# Designing a minibinder for an anti-sigma factor

A tryptophan stood out on the target's surface, on the same strand as a histidine and close to a patch of hydrophobic side chains. The target was an anti-sigma factor from Methylobacteriaceae, possibly a single domain of it, and the design was a 63-residue minibinder. All structures and outcomes here were predicted by computer, and none was checked by experiment.

Target sequence: MVRPPSRTPPSTVEARLHAAQEAERAATQRVQQASRARLAELLRLPPHERLAHLDDPALVGPDRISLRRSLQADLTRPQLRWRPGGRLRALVHRLGAAALRQLLHPAVLGLAGITGVWLYTAWSATPQLAISTQALASNLIGPDGRVESYTFPARTWVPVERLDAQVAQIRVWYSGQRYGHGTVWRTGLDLSR

Starting design: DDERDEAFFLFVPADQPISDADADRLAELSYRFAAEQTGGRPERVHNMLLPNGYEIPVFRRRR

This is the structural model for those sequences.
Amino acid sequence: MVRPPSRTPPSTVEARLHAAQEAERAATQRVQQASRARLAELLRLPPHERLAHLDDPALVGPDRISLRRSLQADLTRPQLRWRPGGRLRALVHRLGAAALRQLLHPAVLGLAGITGVWLYTAWSATPQLAISTQALASNLIGPDGRVESYTFPARTWVPVERLDAQVAQIRVWYSGQRYGHGTVWRTGLDLSR
Amino acid sequence: DDERDEAFFLFVPADQPISDADADRLAELSYRFAAEQTGGRPERVHNMLLPNGYEIPVFRRRR
């Protein structure tokens, strides 16, 4: 007859493991709370100031993603802006109420569908954010003949508007607050997320 | 009001020289983008000084 194996006393190990798990949960909660508070502070800033803080160490993954998405939404709005011209306003006026029934015409509905696809495509082309791999500069010659340098250092987040084989088109604030478009070699950006 | 001028720049490595061929290529690509965005009528605003000493025009949207 074989004696049953003796049991080890596990309770001290289990108690230490439980205490370590509770400490880890508490530490995680504090980090998450600090991250959400920091995100709320950053979301009050204008877009160009928020862009400078994408690498803020107080932000954890989900809150960093939220900050990035808020910037992408804000930075794409000028690209979708329509401004009706005088010819468009005159055209709308000439259509008049008598044309209202023709808005249900299959050709009109097809045009509306094409317009909707175009708007969706423009919206879904929201610029990606990339990080610069090196310091980048644009040296402008002002009206007084002085050279003004618009630079940003390596590891600066920039929105990418369009991506070609050799270059990227980026959106920039130059001189602090002006919008512009920049052309940069693709090798000057890290395009991974 | 967002009637502000939008300019089209080149950005080159700040600390590195650029060859004449690369400068010309980058300027060509920047101009094509400006022409596409402005419907073929970009307005010249400034000159840009490249690291190779070239001066090239900087464009903006008319208005």

In the starting model, the binder's first helix lay across that tryptophan, Trp185. Its first strand paired with the backbone of the target's His181 and Thr183, and its second strand with that of Asn139 and Ile141. Each round tried one substitution on the running best, beginning with this design.

Round 1. With Phe8Lys, recognition of the target was predicted to deteriorate. The phenylalanine, in the first strand, had rested against the target's His181, whereas the lysine variant could not be placed with confidence. A flexible, charged chain was probably a poor stand-in for a flat ring, and Phe8 stayed.

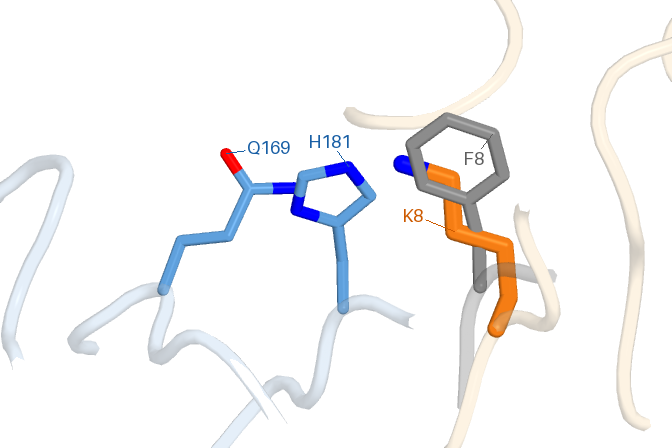
Phe8Lys beside the target's Gln169 and His181, with the old side chain in gray, the new one in orange and target residues in blue. In every panel, a dashed line is a polar contact in that particular model; the description keeps to bonds found in a majority of the models.

Round 2. As for Pro13Gln, the variant was predicted to bind far more loosely. Proline, in the loop after the first strand, had touched the target's Gln134, and glutamine left no reliable bound arrangement. The proline ring restricts the backbone and may have held this loop in shape, so its loss could have mattered beyond that contact.

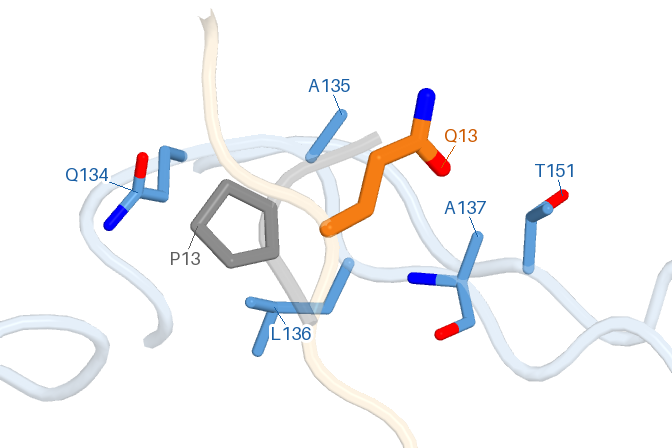
Pro13Gln laid onto the earlier design's pose, near the target's Gln134, Ala135 and Leu136.

Round 3. Judged against the running best, the Leu10Met variant's modelled hold was neither firmer nor looser. This first-strand position kept its backbone hydrogen bond to the target's Ser138 and gave up its contact with Thr183, apparently at little cost. Methionine was not adopted.

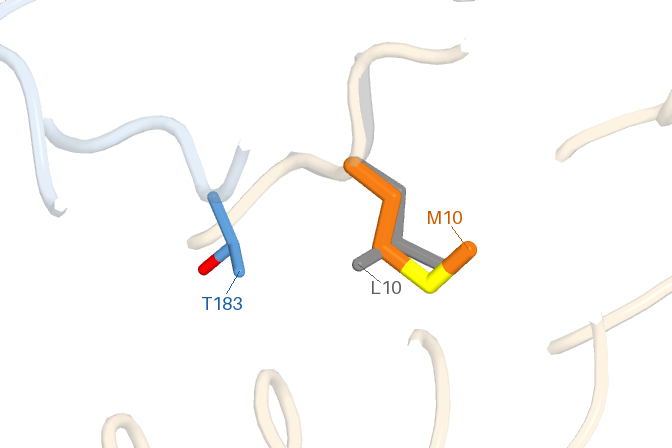
Leu10Met next to the target's Thr183.

Round 4. With His46Arg, predicted recognition improved. Histidine, in the second strand, had only grazed the target's Ile141 and Pro143. Arginine lay against Leu140 and formed a salt bridge with Glu148, suggesting that its length and positive charge suited this acidic neighbor. The variant became the running best.

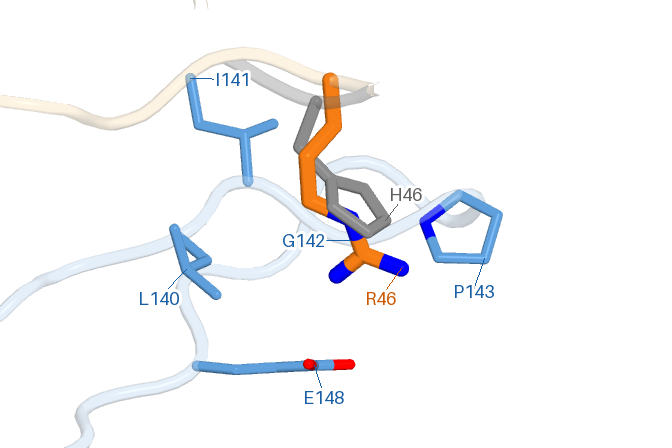
His46Arg among the target's Leu140, Ile141, Pro143 and Glu148.

Round 5. For Asp2Thr, computed binding was about as tight as that of the running best. Neither residue, in the binder's opening loop, made lasting contact with the target, which probably explained the indifference. Asp2 remained.

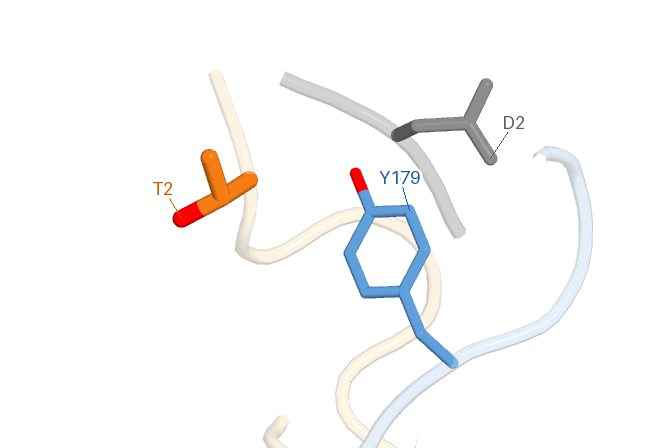
Asp2Thr and the target's Tyr179, with the old binder laid onto the new pose.

Round 6. Compared with the running best, Arg25His had a looser predicted hold and was dropped. Like arginine, histidine at this helix position hydrogen-bonded to the target's Gln166 and touched Trp185, and it also leaned on Gln166. Elsewhere, the binder's Asp5 lost a salt bridge to the target's Arg178. Arginine's reach or charge may have mattered, though the local contacts did not show how.

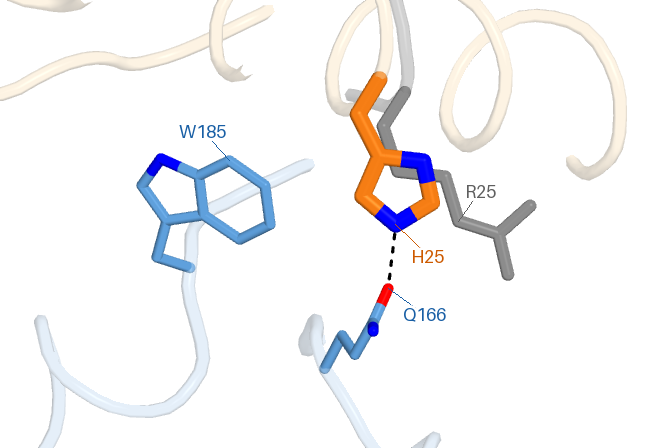
Arg25His beside the target's Gln166 and Trp185.

Round 7. Once Arg4Pro was made, modelled recognition deteriorated, so Arg4 stayed. Both residues merely brushed the target from the opening loop. The binder's Val58 gained contact with the target's Leu140, but its Ser30 and Phe33 parted from the target's Thr183 and Arg162, respectively. Proline may have acted indirectly by constraining the loop.

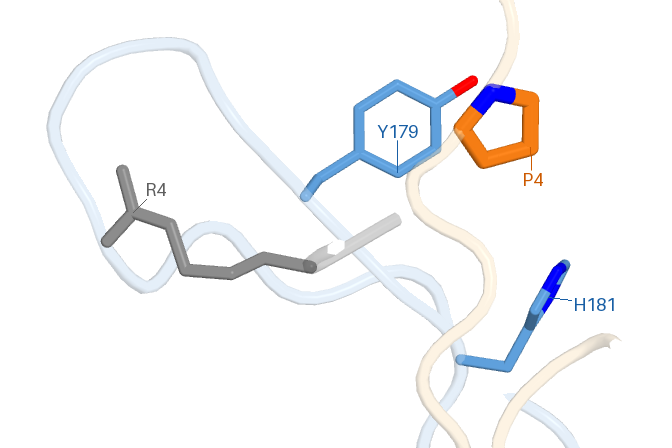
Arg4Pro near the target's Tyr179 and His181, with the old binder laid onto the new pose.

Round 8. In the case of Asn47His, the variant was expected to bind much like the running best. This second-strand position lost its backbone hydrogen bond with the target's Ile141 and only skimmed Asn139. New contacts may have compensated: the binder's Val45 and Val58 met Ile141, and its Phe11 reached the target's Tyr150. Asn47 was retained.

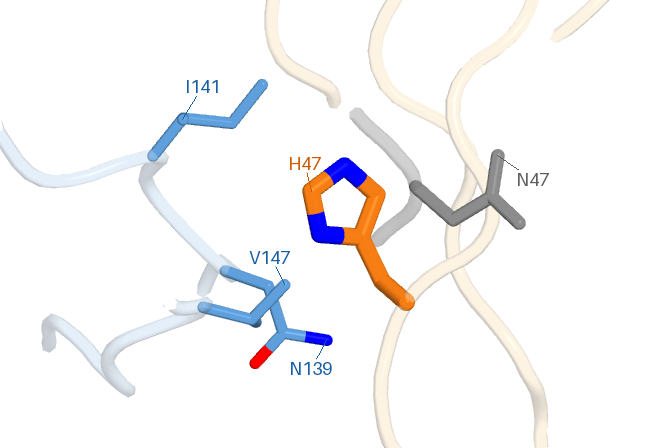
Asn47His with the target's Asn139, Ile141 and Val147.

Round 9. Set against the running best, Leu10Ile had a firmer predicted hold and was carried forward. Isoleucine kept the backbone bond to the target's Ser138 and lost the Thr183 contact, just as methionine had, so contacts did not explain the gain. Its side chain branches close to the backbone, a shape that favors strands and may have steadied this one.

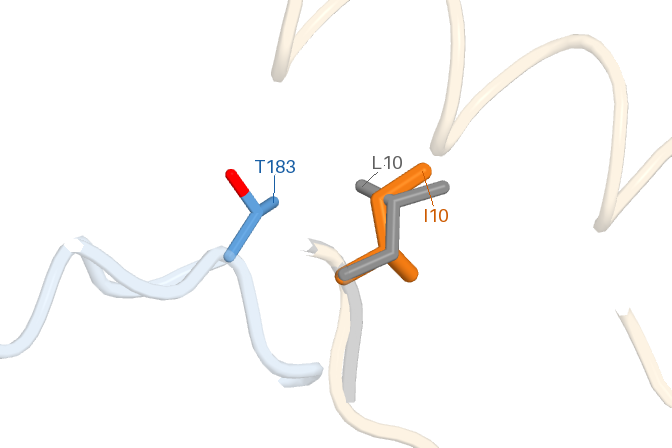
Leu10Ile next to the target's Thr183.

Round 10. With Asn47Trp, recognition was predicted to deteriorate sharply, and the substitution was discarded. The backbone bond with the target's Ile141 survived, and the binder's Met48 even gained contact with the target's Asn139. The contacts left the loss unexplained, although tryptophan may have been too bulky where the smaller histidine was tolerated.

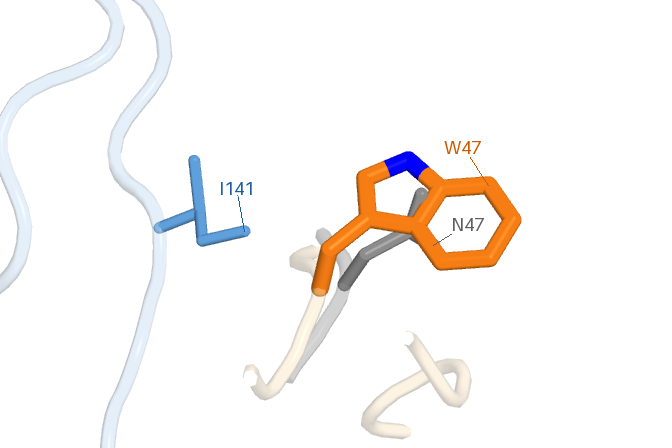
Asn47Trp beside the target's Ile141.

Round 11. As for Phe33Glu, computed binding was far looser. From the helix, phenylalanine had lain against the target's Arg162, Gln169 and His181. Glutamate still touched Gln169 and made a salt bridge with Arg162, but it lost His181 and sat near the negatively charged Asp164. The binder shifted, and its Met48 traded the target's Leu140 for Asn139. Repulsion and the missing ring probably outweighed the salt bridge.

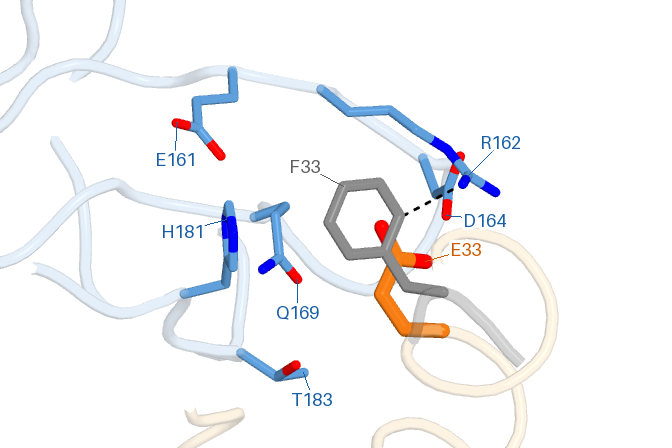
Phe33Glu among the target's Arg162, Asp164, Gln169 and His181.

Round 12. Relative to the running best, the Phe11Ile variant's modelled hold was looser. Just past the first strand, phenylalanine had nestled among the target's Leu136, Phe152, Val172 and Val184. Isoleucine kept the backbone bond with Thr183 and picked up Ile170, but lost Ala137, Ser138 and Val172. It probably filled the pocket less well, and despite extra contacts from the binder's Phe9, it was not kept.

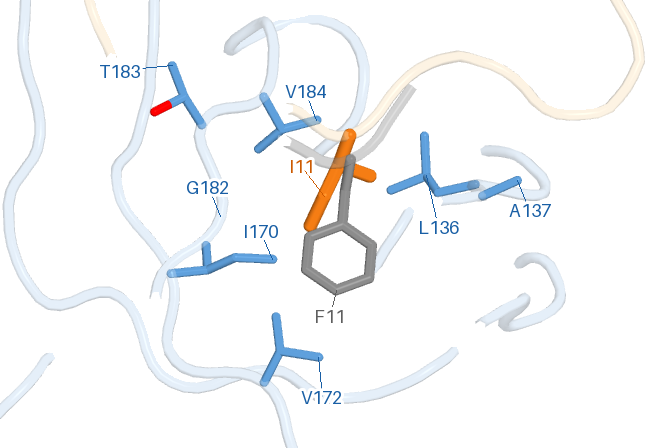
Phe11Ile with the target's Leu136, Ala137, Ile170, Val172 and Val184.

Round 13. With Arg25Tyr, predicted recognition fell steeply. Tyrosine touched the target's Gln166 and Trp185 but made no hydrogen bond to Gln166, while the binder's Arg61 replaced its Phe33 as a partner of the target's His181. The missing bond may help explain why tyrosine fared worse than histidine. Arg25 stayed.

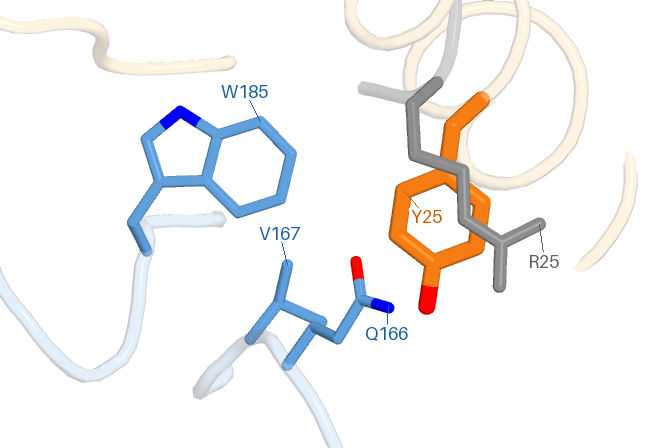
Arg25Tyr beside the target's Gln166, Val167 and Trp185.

Round 14. For Ile10Asn, the prediction was looser binding, so isoleucine remained. The backbone bond to the target's Ser138 persisted, and the binder's Phe9 gained contact with the target's Val172, neither of which accounted for the decline. Asparagine is polar and a poor strand former, which fitted the idea that this position supported the strand's shape.

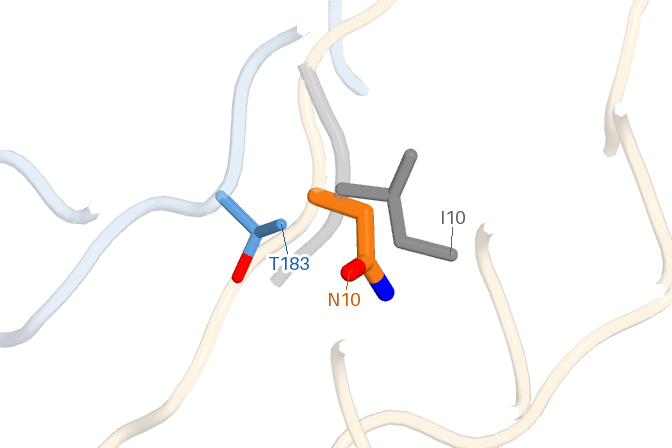
Ile10Asn next to the target's Thr183.

Round 15. Judged against the running best, Ala14Ile left the computed hold about the same. This loop position kept its backbone bond and contact with the target's Ala135, and isoleucine also reached Leu136, Ala137 and Thr151. Touching more surface brought no evident benefit, and alanine was kept.

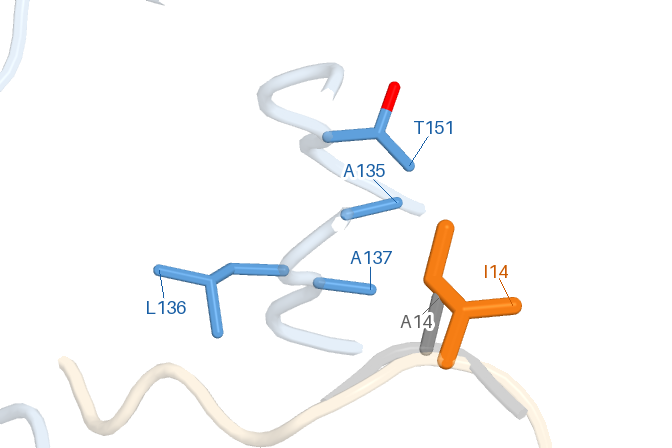
Ala14Ile with the target's Ala135, Leu136, Ala137 and Thr151.

Round 16. With Asp2Trp, recognition was expected to continue essentially unaltered. Aspartate had only grazed the target's Arg178, and tryptophan found no steady partner. Like threonine, it seemed to lie outside the interface and was not adopted.

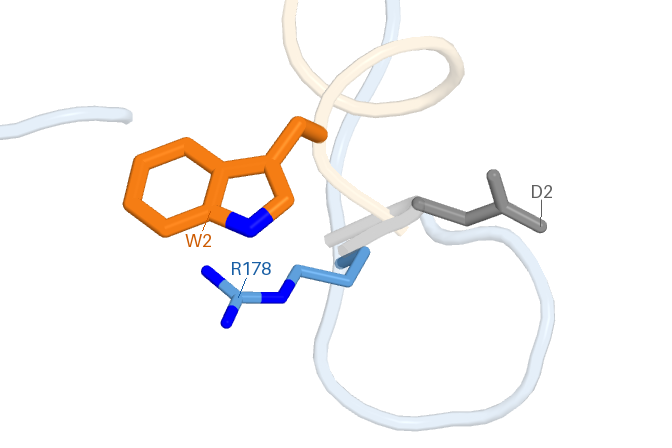
Asp2Trp and the target's Arg178.

Round 17. In the case of Phe9Ser, the variant was predicted to bind much more loosely and was rejected. Phenylalanine had pressed against the target's Leu140 and Tyr174 while its backbone paired with His181 and Thr183. With serine, no dependable placement emerged, suggesting that the first strand needed a large hydrophobic anchor here.

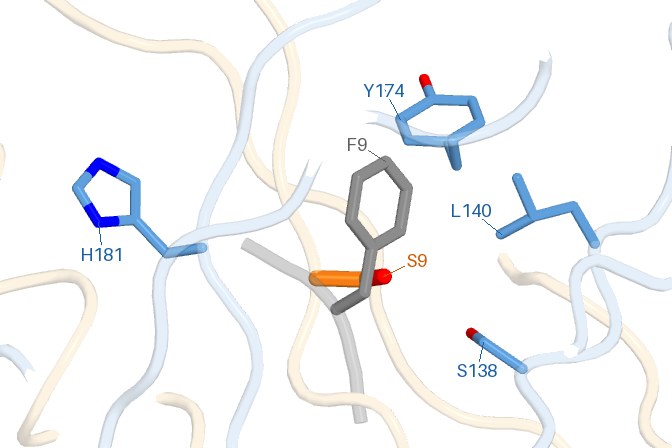
Phe9Ser laid onto the earlier design's pose, near the target's Leu140, Tyr174 and His181.

Round 18. Compared with the running best, Leu49Met had a looser predicted hold. Leucine, in the second strand, had paired with the backbone of the target's Asn139 and rested on Ile141, whereas methionine made only glancing contact with Asn139. The more flexible side chain may have seated the strand less securely, and Leu49 stayed.

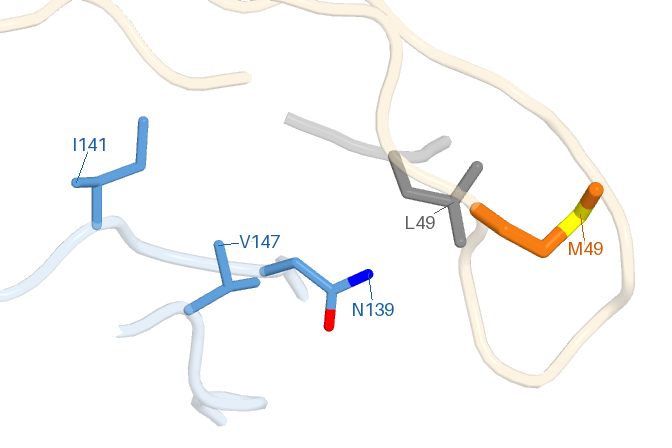
Leu49Met beside the target's Asn139, Ile141 and Val147.

The best design overall carried His46Arg and Leu10Ile. It was predicted to be a far better binder than the starting design, and its interface was modelled with confidence.

Final design: DDERDEAFFIFVPADQPISDADADRLAELSYRFAAEQTGGRPERVRNMLLPNGYEIPVFRRRR

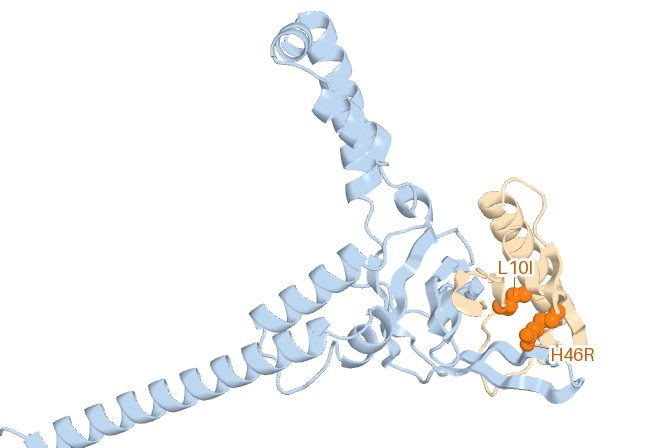
The final complex, with the target in pale blue, the binder in pale orange and the side chains from Leu10Ile and His46Arg as orange spheres.

The predictions favored a binder that paired its strands with the target's and anchored itself with large hydrophobic side chains. On the binder, that meant Phe8 and Phe33 against the target's His181, Phe9 against Leu140 and Tyr174, Phe11 in the hydrophobic pocket, and Leu49 against Ile141. Arginine was preferred at binder position 46, within reach of the target's Glu148, and at position 25, beside its Gln166 and Trp185. The binder's Ile10 and Pro13 probably helped by shaping the backbone.

The predictions argued against trading those phenylalanines for smaller or polar residues, including an acid near the target's Asp164. They also disfavored histidine or tyrosine at binder position 25, proline at 4, asparagine at 10, tryptophan at 47 and methionine at 49. The substitutions tried at positions 2 and 14 made little difference, so extra bulk or contact alone did not make a better design.